Q: How can an antibody grip a surface that mixes small nonpolar side chains and prolines with flexible charged groups and exposed backbone? That is the problem posed by this site on an addiction module toxin of the HicA family.

The target sequence is: MPQLPILSGAEVVKTLERGGYRIVRQRGSHIRLASPARPQWPVTVPRHKTIGRGLLRKIIQDAELSVEEFLDLLQK

The starting antibody Fv is: VH: EVQLVQSGAEVKKPGSSVKVSCKASGGTSNNFWFSWVRQAPGQGLEWMGAIFLGSGATNYAQKFQGRVTITADESTSTAYMELSSLRSEDTAVYYCARFEIGQSPPAYWGQGTLVTVSS VL: NFMLTQPHSVSESPGKTVTISCTRSSGSIRKAPVQWYQQRPGSAPTTVIYENNKRPSGVPDRFSGSIDSSSNSASLTISGLKTEDEADYYCQSGSVIRSALVFGGGTKLTVL

Folding the sequences together gives this model.
């Protein structure tokens, strides 16, 4: 199982945008994103400078991506 | 209650372009996707692409990449779909559909726009 | 990439119950919400089920939707069939990895 990197909230958002997620709302410390594939089920990313590996794994899971898929998007 | 009204039917020649509009009314937010879906005579529904009204960000089906352009005017809640280099197999009814974000109501569909491509 | 497979046609008598299946070929059916659309000839589609099992206002409660993880499928069930239910029915889901909507091939329901 590949080790997840330490990323900022902004890097996570940018990676999800490469996967077709779009920012739909920013609520203070959180950013809400939605995909046209599942518009009813958005995901939330904190605006932190550092997203820990555990929280990143949960965000990837909520976005219905595999870790491998997320890492492929990150390299773009 | 959301209503989607599309522009009228068009007859086009091969090699030309068509631009169809879809105006949403009755909603309370710009937090939704306009999706474009077409249906050739006697065929099923085929997704072409979408635009998120709030930001203008787009996603396109691979089949149409390079031929389709979807734009929006947030101030009028109107989306546009332009399909270029038309062929006879592009003859279809073109629908827009609205998909809201989160705790959303069901998808709403426009009435459809028939585009006929003939020589 | 995945397909949603529906039977080409189904038929049943008025008053009876019909179930239309929608099977996802790869990846879990629960990765994206499933919608069901009814399309009468010459008309635009209308939503009869959204988010797997929810009914829009105005859709009769004899229409119901469900998801079955073990068969990796969605189902539309119409009880108390009426002749007005005769239409094409499409399921729709989404591909997260392609950021795209995916439609089933459609099912023609005939009420005999």

A: It has to cover the nonpolar patches while leaving polar groups access to water or a hydrogen-bond partner. Every structure and binding outcome here comes from computation, not measurement. Binder residues carry H: for the heavy chain or L: for the light, target residues have no prefix, and numbering is sequential along each chain.

Q: The starting design is the running best. What happens with L:R30I and L:G94I?

A: Computed binding goes down sharply. Originally, L:R30 in CDR-L1 grazes the target's W41 and E64, and L:G94 in CDR-L3 just reaches A37. The candidate cannot be placed reliably on the target, so there are no new contacts to show which substitution is responsible.

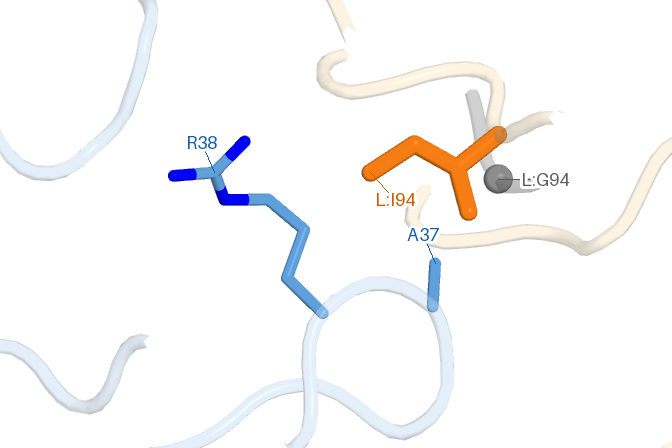
L:G94I is shown with the old residue in gray, the new one in orange, and target A37 and R38 in blue. Throughout, dashed lines are the polar contacts of just the one model drawn; the text counts only contacts that most of the models share.

Q: What about H:A57D in CDR-H2?

A: Predicted affinity is essentially unchanged, and alanine stays. Both side chains rest against R22 on a target strand. Aspartate could in principle pair with that arginine, but no salt bridge appears.

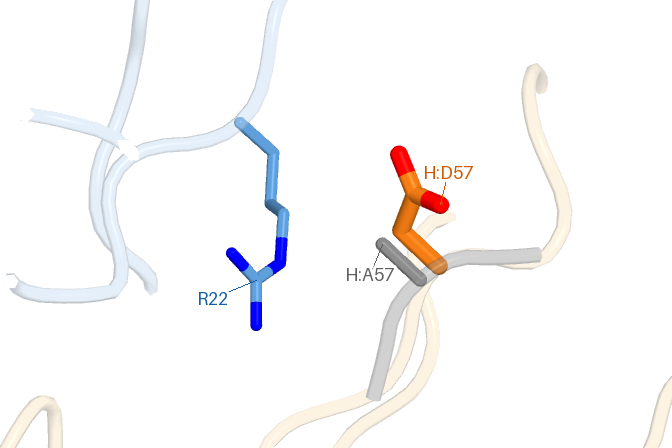
H:A57D is shown beside target R22.

Q: How does H:I101H fare with L:A100G?

A: This candidate is expected to be a weaker binder. In CDR-H3, H:I101 lies against V24, A34, P39 and P42, whereas histidine keeps only P42. Position L:100 in CDR-L3 skims A37 either way. A polar ring may suit the nonpolar patch poorly, though the glycine could also contribute.

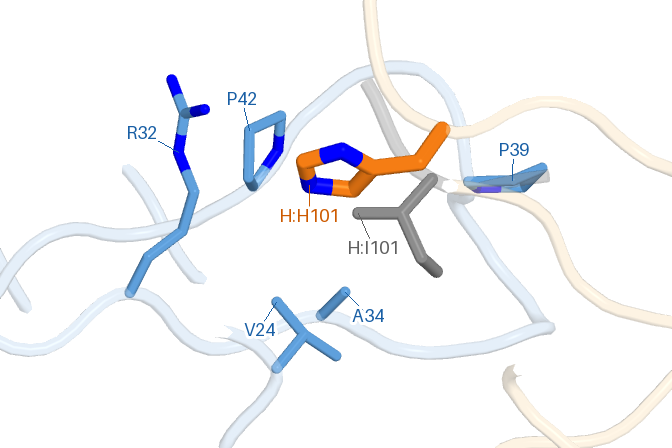
H:I101H is shown among target V24, R32, A34, P39 and P42.

Q: And H:N59Y together with L:P33Y?

A: Predicted affinity is far lower. In the running best, H:N59 in CDR-H2 hydrogen-bonds to R22 and touches P36, while L:P33 in CDR-L1 sits against R38, Q40 and W41. The candidate has no dependable bound structure, so crowding by either tyrosine is only a guess.

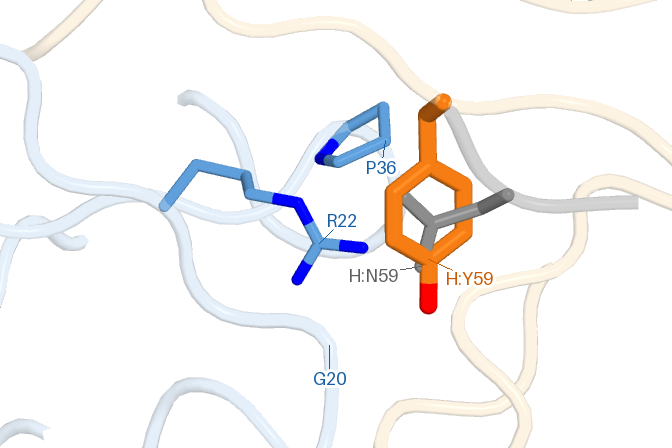
H:N59Y is shown near target G20, R22 and P36.

Q: What does L:A100W do alone?

A: Computed binding goes down. Alanine only brushes A37; tryptophan reaches G20 and P36, and the antibody shifts. H:W33 in CDR-H1 loses R22 and S35, and H:F52 in CDR-H2 trades V24 for R22. The large ring seems to make its contacts at the expense of the heavy chain's fit.

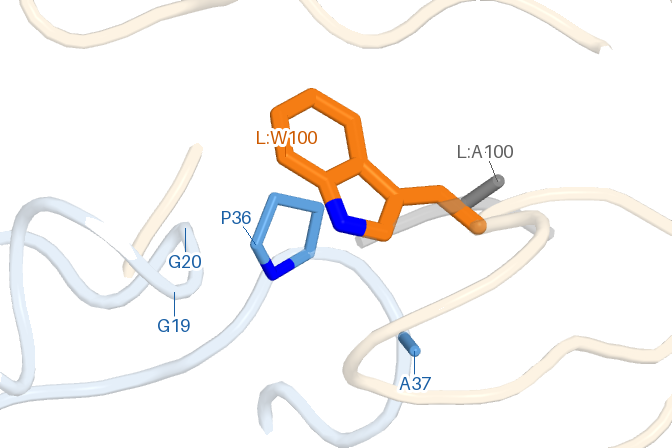
L:A100W is shown with target G19, G20, P36 and A37.

Q: What comes of H:I101D with L:G94D?

A: The pair gives lower predicted affinity. H:D101 leaves the nonpolar patch for Q40, while L:D94 presses more closely on A37. Target P39 loses its contact with H:F99 and its backbone hydrogen bond with H:G102. Burying a charge is costly, which could count against either aspartate.

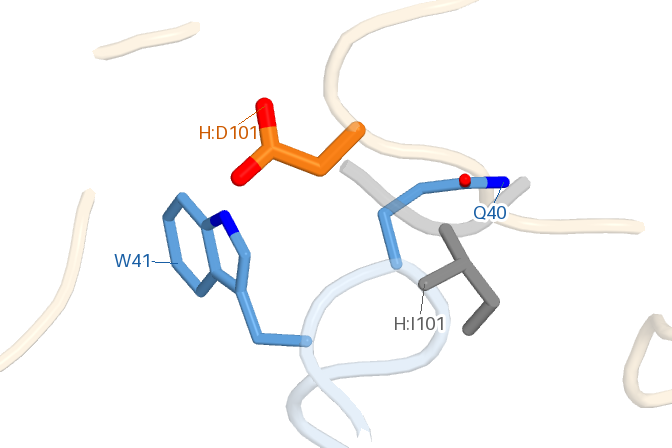
H:I101D is shown near target Q40 and W41, with the old binder laid onto the new pose.

Q: How about L:P33I and L:V96F?

A: A much weaker binder is expected. Isoleucine keeps proline's contact with W41 but gives up R38 and Q40. In CDR-L3, phenylalanine retains valine's contact with R38 and exchanges target L65 for E64. The hydrogen bond from L:Q35 to Q40 also disappears, suggesting that one or both larger residues disturb the fit along this target loop.

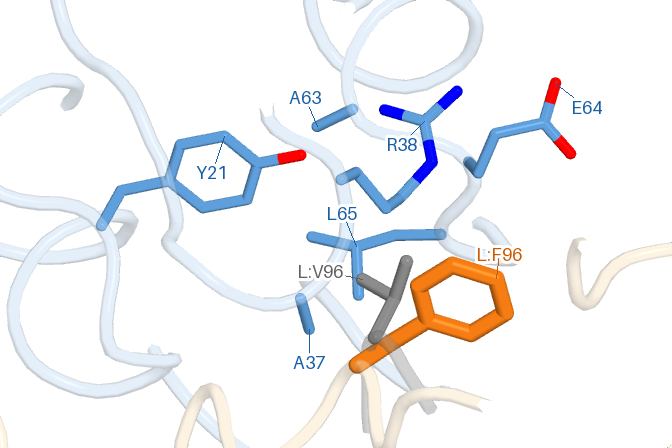
L:V96F is shown with target residues including R38, E64 and L65.

Q: What happens with H:N31W and L:S99L?

A: Computed binding goes down steeply. At H:31 in CDR-H1, a glancing contact with V24 becomes fuller packing against V24 and R25. In CDR-L3, leucine touches G20 but cannot reproduce serine's hydrogen bond to the G19 backbone, and L:V96 loses target L65. The added packing apparently fails to compensate, though the substitutions' effects cannot be separated.

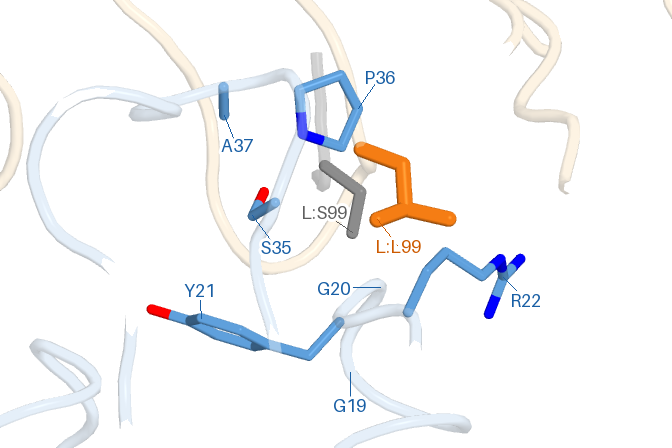
L:S99L is shown with target residues including G19, G20 and S35.

Q: What about H:I101V alone?

A: Predicted affinity is higher, and this candidate replaces the start as the running best. Valine keeps V24, A34 and P42 while letting go of P39. It is branched and nonpolar like isoleucine but one carbon smaller, so it may fit the patch more comfortably. The contacts alone do not explain the gain.

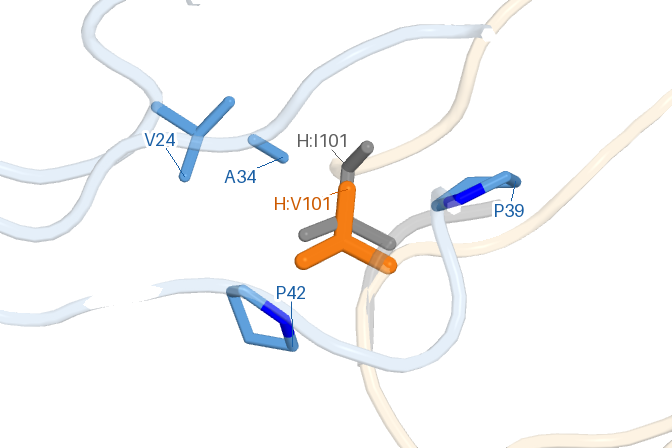
H:I101V is shown among target V24, A34, P39 and P42.

Q: With H:V101 carried forward, what do H:G102S and L:G94L do?

A: They make predicted affinity far lower. Beforehand, H:G102 in CDR-H3 bonds backbone to backbone with P39, and L:G94 lies just within reach of A37. No trustworthy complex emerges afterward. Glycine permits tight spacing and unusual backbone angles, and either position might need that freedom.

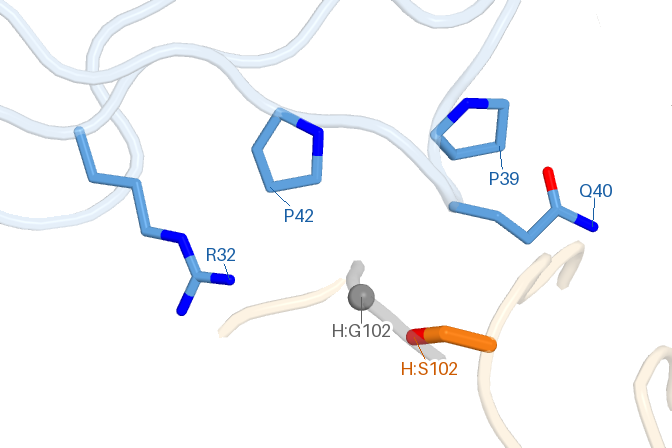
H:G102S is shown near target R32, P39, Q40 and P42, with the variant laid onto the earlier pose.

Q: And L:G94M by itself?

A: Computed binding goes down heavily. Glycine's faint contact with A37 gives way to a complex too uncertain to interpret. This time the position is isolated, and the candidates carrying isoleucine, aspartate or leucine here also lose ground. The loop probably needs glycine's size or flexibility.

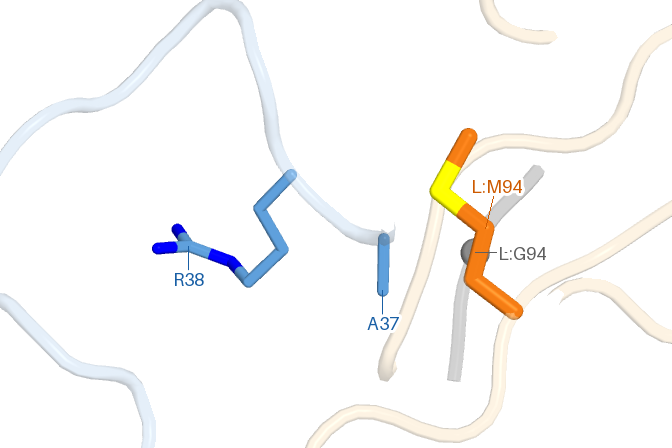
L:G94M is shown beside target A37 and R38.

Q: What is the result of H:A57V with L:N52P?

A: Computed binding holds about level, so neither is kept. Valine leans on R22 as alanine does, and proline in CDR-L2 drops asparagine's marginal contact with W41. Elsewhere, H:N59 loses P36 while H:W33 gains A34, among other exchanges that may balance out.

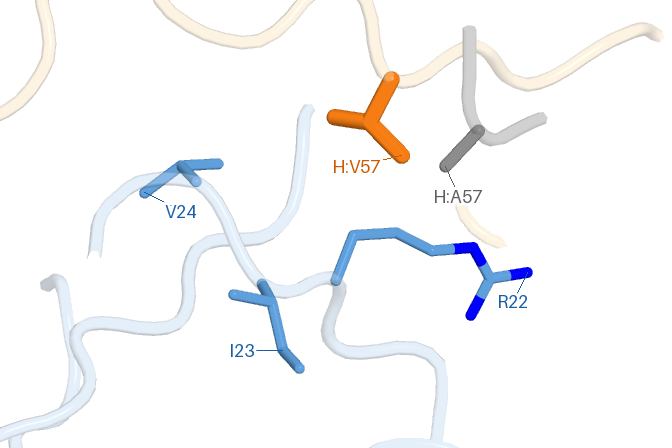
H:A57V is shown with target R22, I23 and V24.

Q: How do L:N52F and L:I97K fare?

A: Predicted affinity is about the same, and the running best stands. Phenylalanine makes fuller contact with W41 than asparagine does. In CDR-L3, isoleucine rests on E69 of a target helix, but lysine hardly reaches it despite the opposite charge. The effects may cancel, or both may be small.

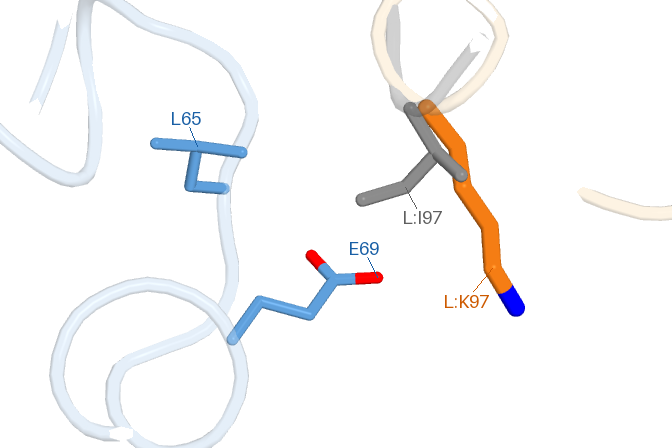
L:I97K is shown near target L65 and E69.

Q: What about H:F52H with L:S95D?

A: Computed binding goes up, and both join the running best. Histidine preserves the ring contact with V24, and position L:95 in CDR-L3 remains at the fringe of A37. Elsewhere, H:W33 gains A34, H:A50 gains P36 and H:S55 gains V24, while L:P33 loses R38. The heavy chain may settle closer, but neither substitution can be credited alone.

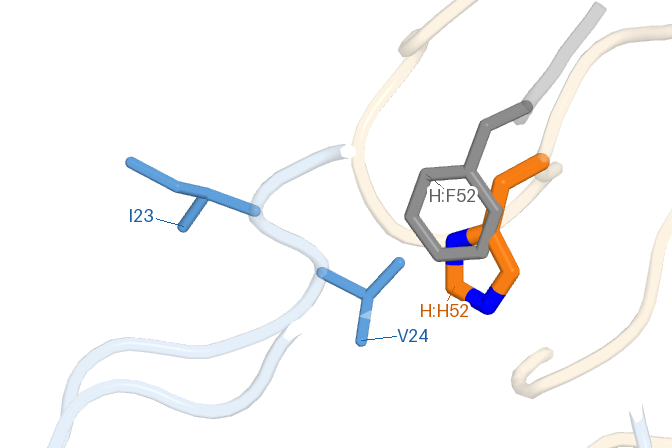
H:F52H is shown beside target I23 and V24.

Q: What does L:K31L do in CDR-L1?

A: This candidate is expected to be a much weaker binder, so lysine stays. L:K31 lies against E64, hydrogen-bonds to that residue's backbone, and uses its own backbone to bond with R38. Leucine keeps only the E64 packing, and several CDR-H2 contacts vanish too. A positive hydrogen-bond donor probably suits this acidic neighborhood better than a hydrocarbon.

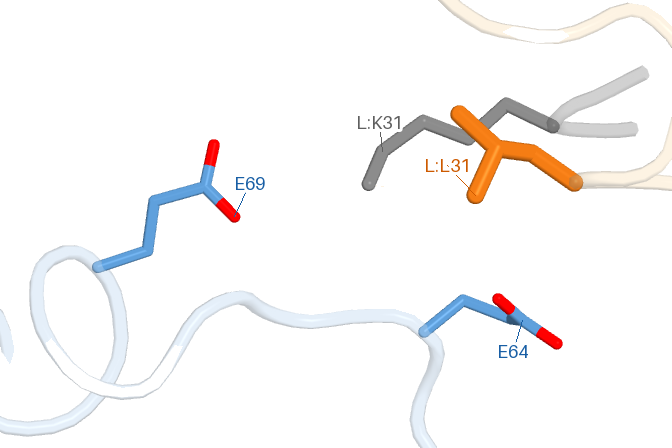
L:K31L is shown with target E64 and E69.

Q: And H:W33F together with L:S99G?

A: Predicted affinity is higher, making this the running best. Phenylalanine keeps tryptophan's contacts with A34, S35 and P36, releases R22 and picks up P39, which H:F99 loses. L:S99 by now hydrogen-bonds to S35 and the backbones of G19 and G20; glycine bonds only to G19, backbone to backbone. Smaller residues may let the loops seat more easily, though their separate contributions are unknown.

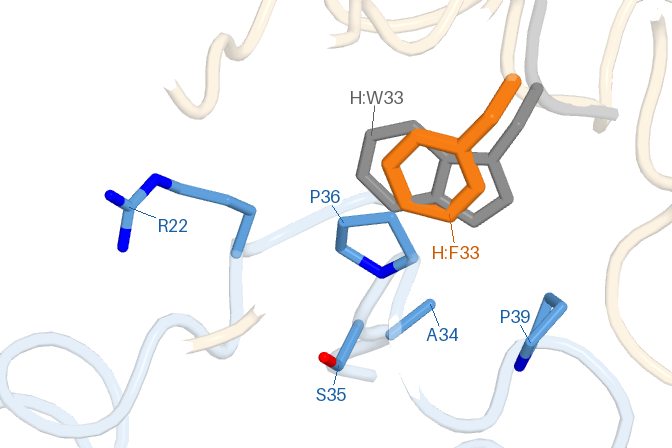
H:W33F is shown among target R22, A34, S35, P36 and P39.

Q: Which design is best overall?

A: It is that candidate, carrying H:W33F, H:F52H, H:I101V, L:S95D and L:S99G. Its predicted affinity is far higher than the start's, and its interface is modelled with confidence.

Its sequence is: VH: EVQLVQSGAEVKKPGSSVKVSCKASGGTSNNFFFSWVRQAPGQGLEWMGAIHLGSGATNYAQKFQGRVTITADESTSTAYMELSSLRSEDTAVYYCARFEVGQSPPAYWGQGTLVTVSS VL: NFMLTQPHSVSESPGKTVTISCTRSSGSIRKAPVQWYQQRPGSAPTTVIYENNKRPSGVPDRFSGSIDSSSNSASLTISGLKTEDEADYYCQSGDVIRGALVFGGGTKLTVL

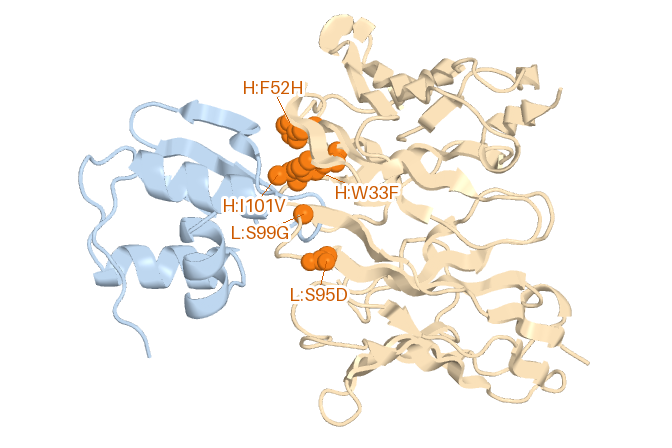
The whole final complex is shown with the target in pale blue, the binder in pale orange, and side chains that differ from the start as orange spheres.

Q: What does this target want from a binder?

A: The predictions favor moderately sized nonpolar side chains against the target stretch from A34 to P42. Valine at H:101 covers A34 and P42, and phenylalanine at H:33 covers A34, S35, P36 and P39. A ring at H:52 meets V24 nearby. The evidence for valine is cleanest, because the other retained substitutions arrive in pairs.

Around that core, the models favor hydrogen bonds to the target's backbone: H:G102 to P39, H:N59 to G20, L:G99 to G19 and L:K31 to E64. That lysine also forms a salt bridge with E69 in the final design. Compact L:P33 and L:V96 support W41 and R38 respectively, while H:57, L:52 and L:97 appear tolerant of the substitutions tried.

The predictions argue against replacing L:G94, making L:31 nonpolar or putting a large ring at L:100. Less directly, they disfavor polar residues at H:101 and extra bulk at L:33 or L:99. Overall, they favor a compact nonpolar fit, polar partners for the exposed backbone, and glycine where the loops seem to need room.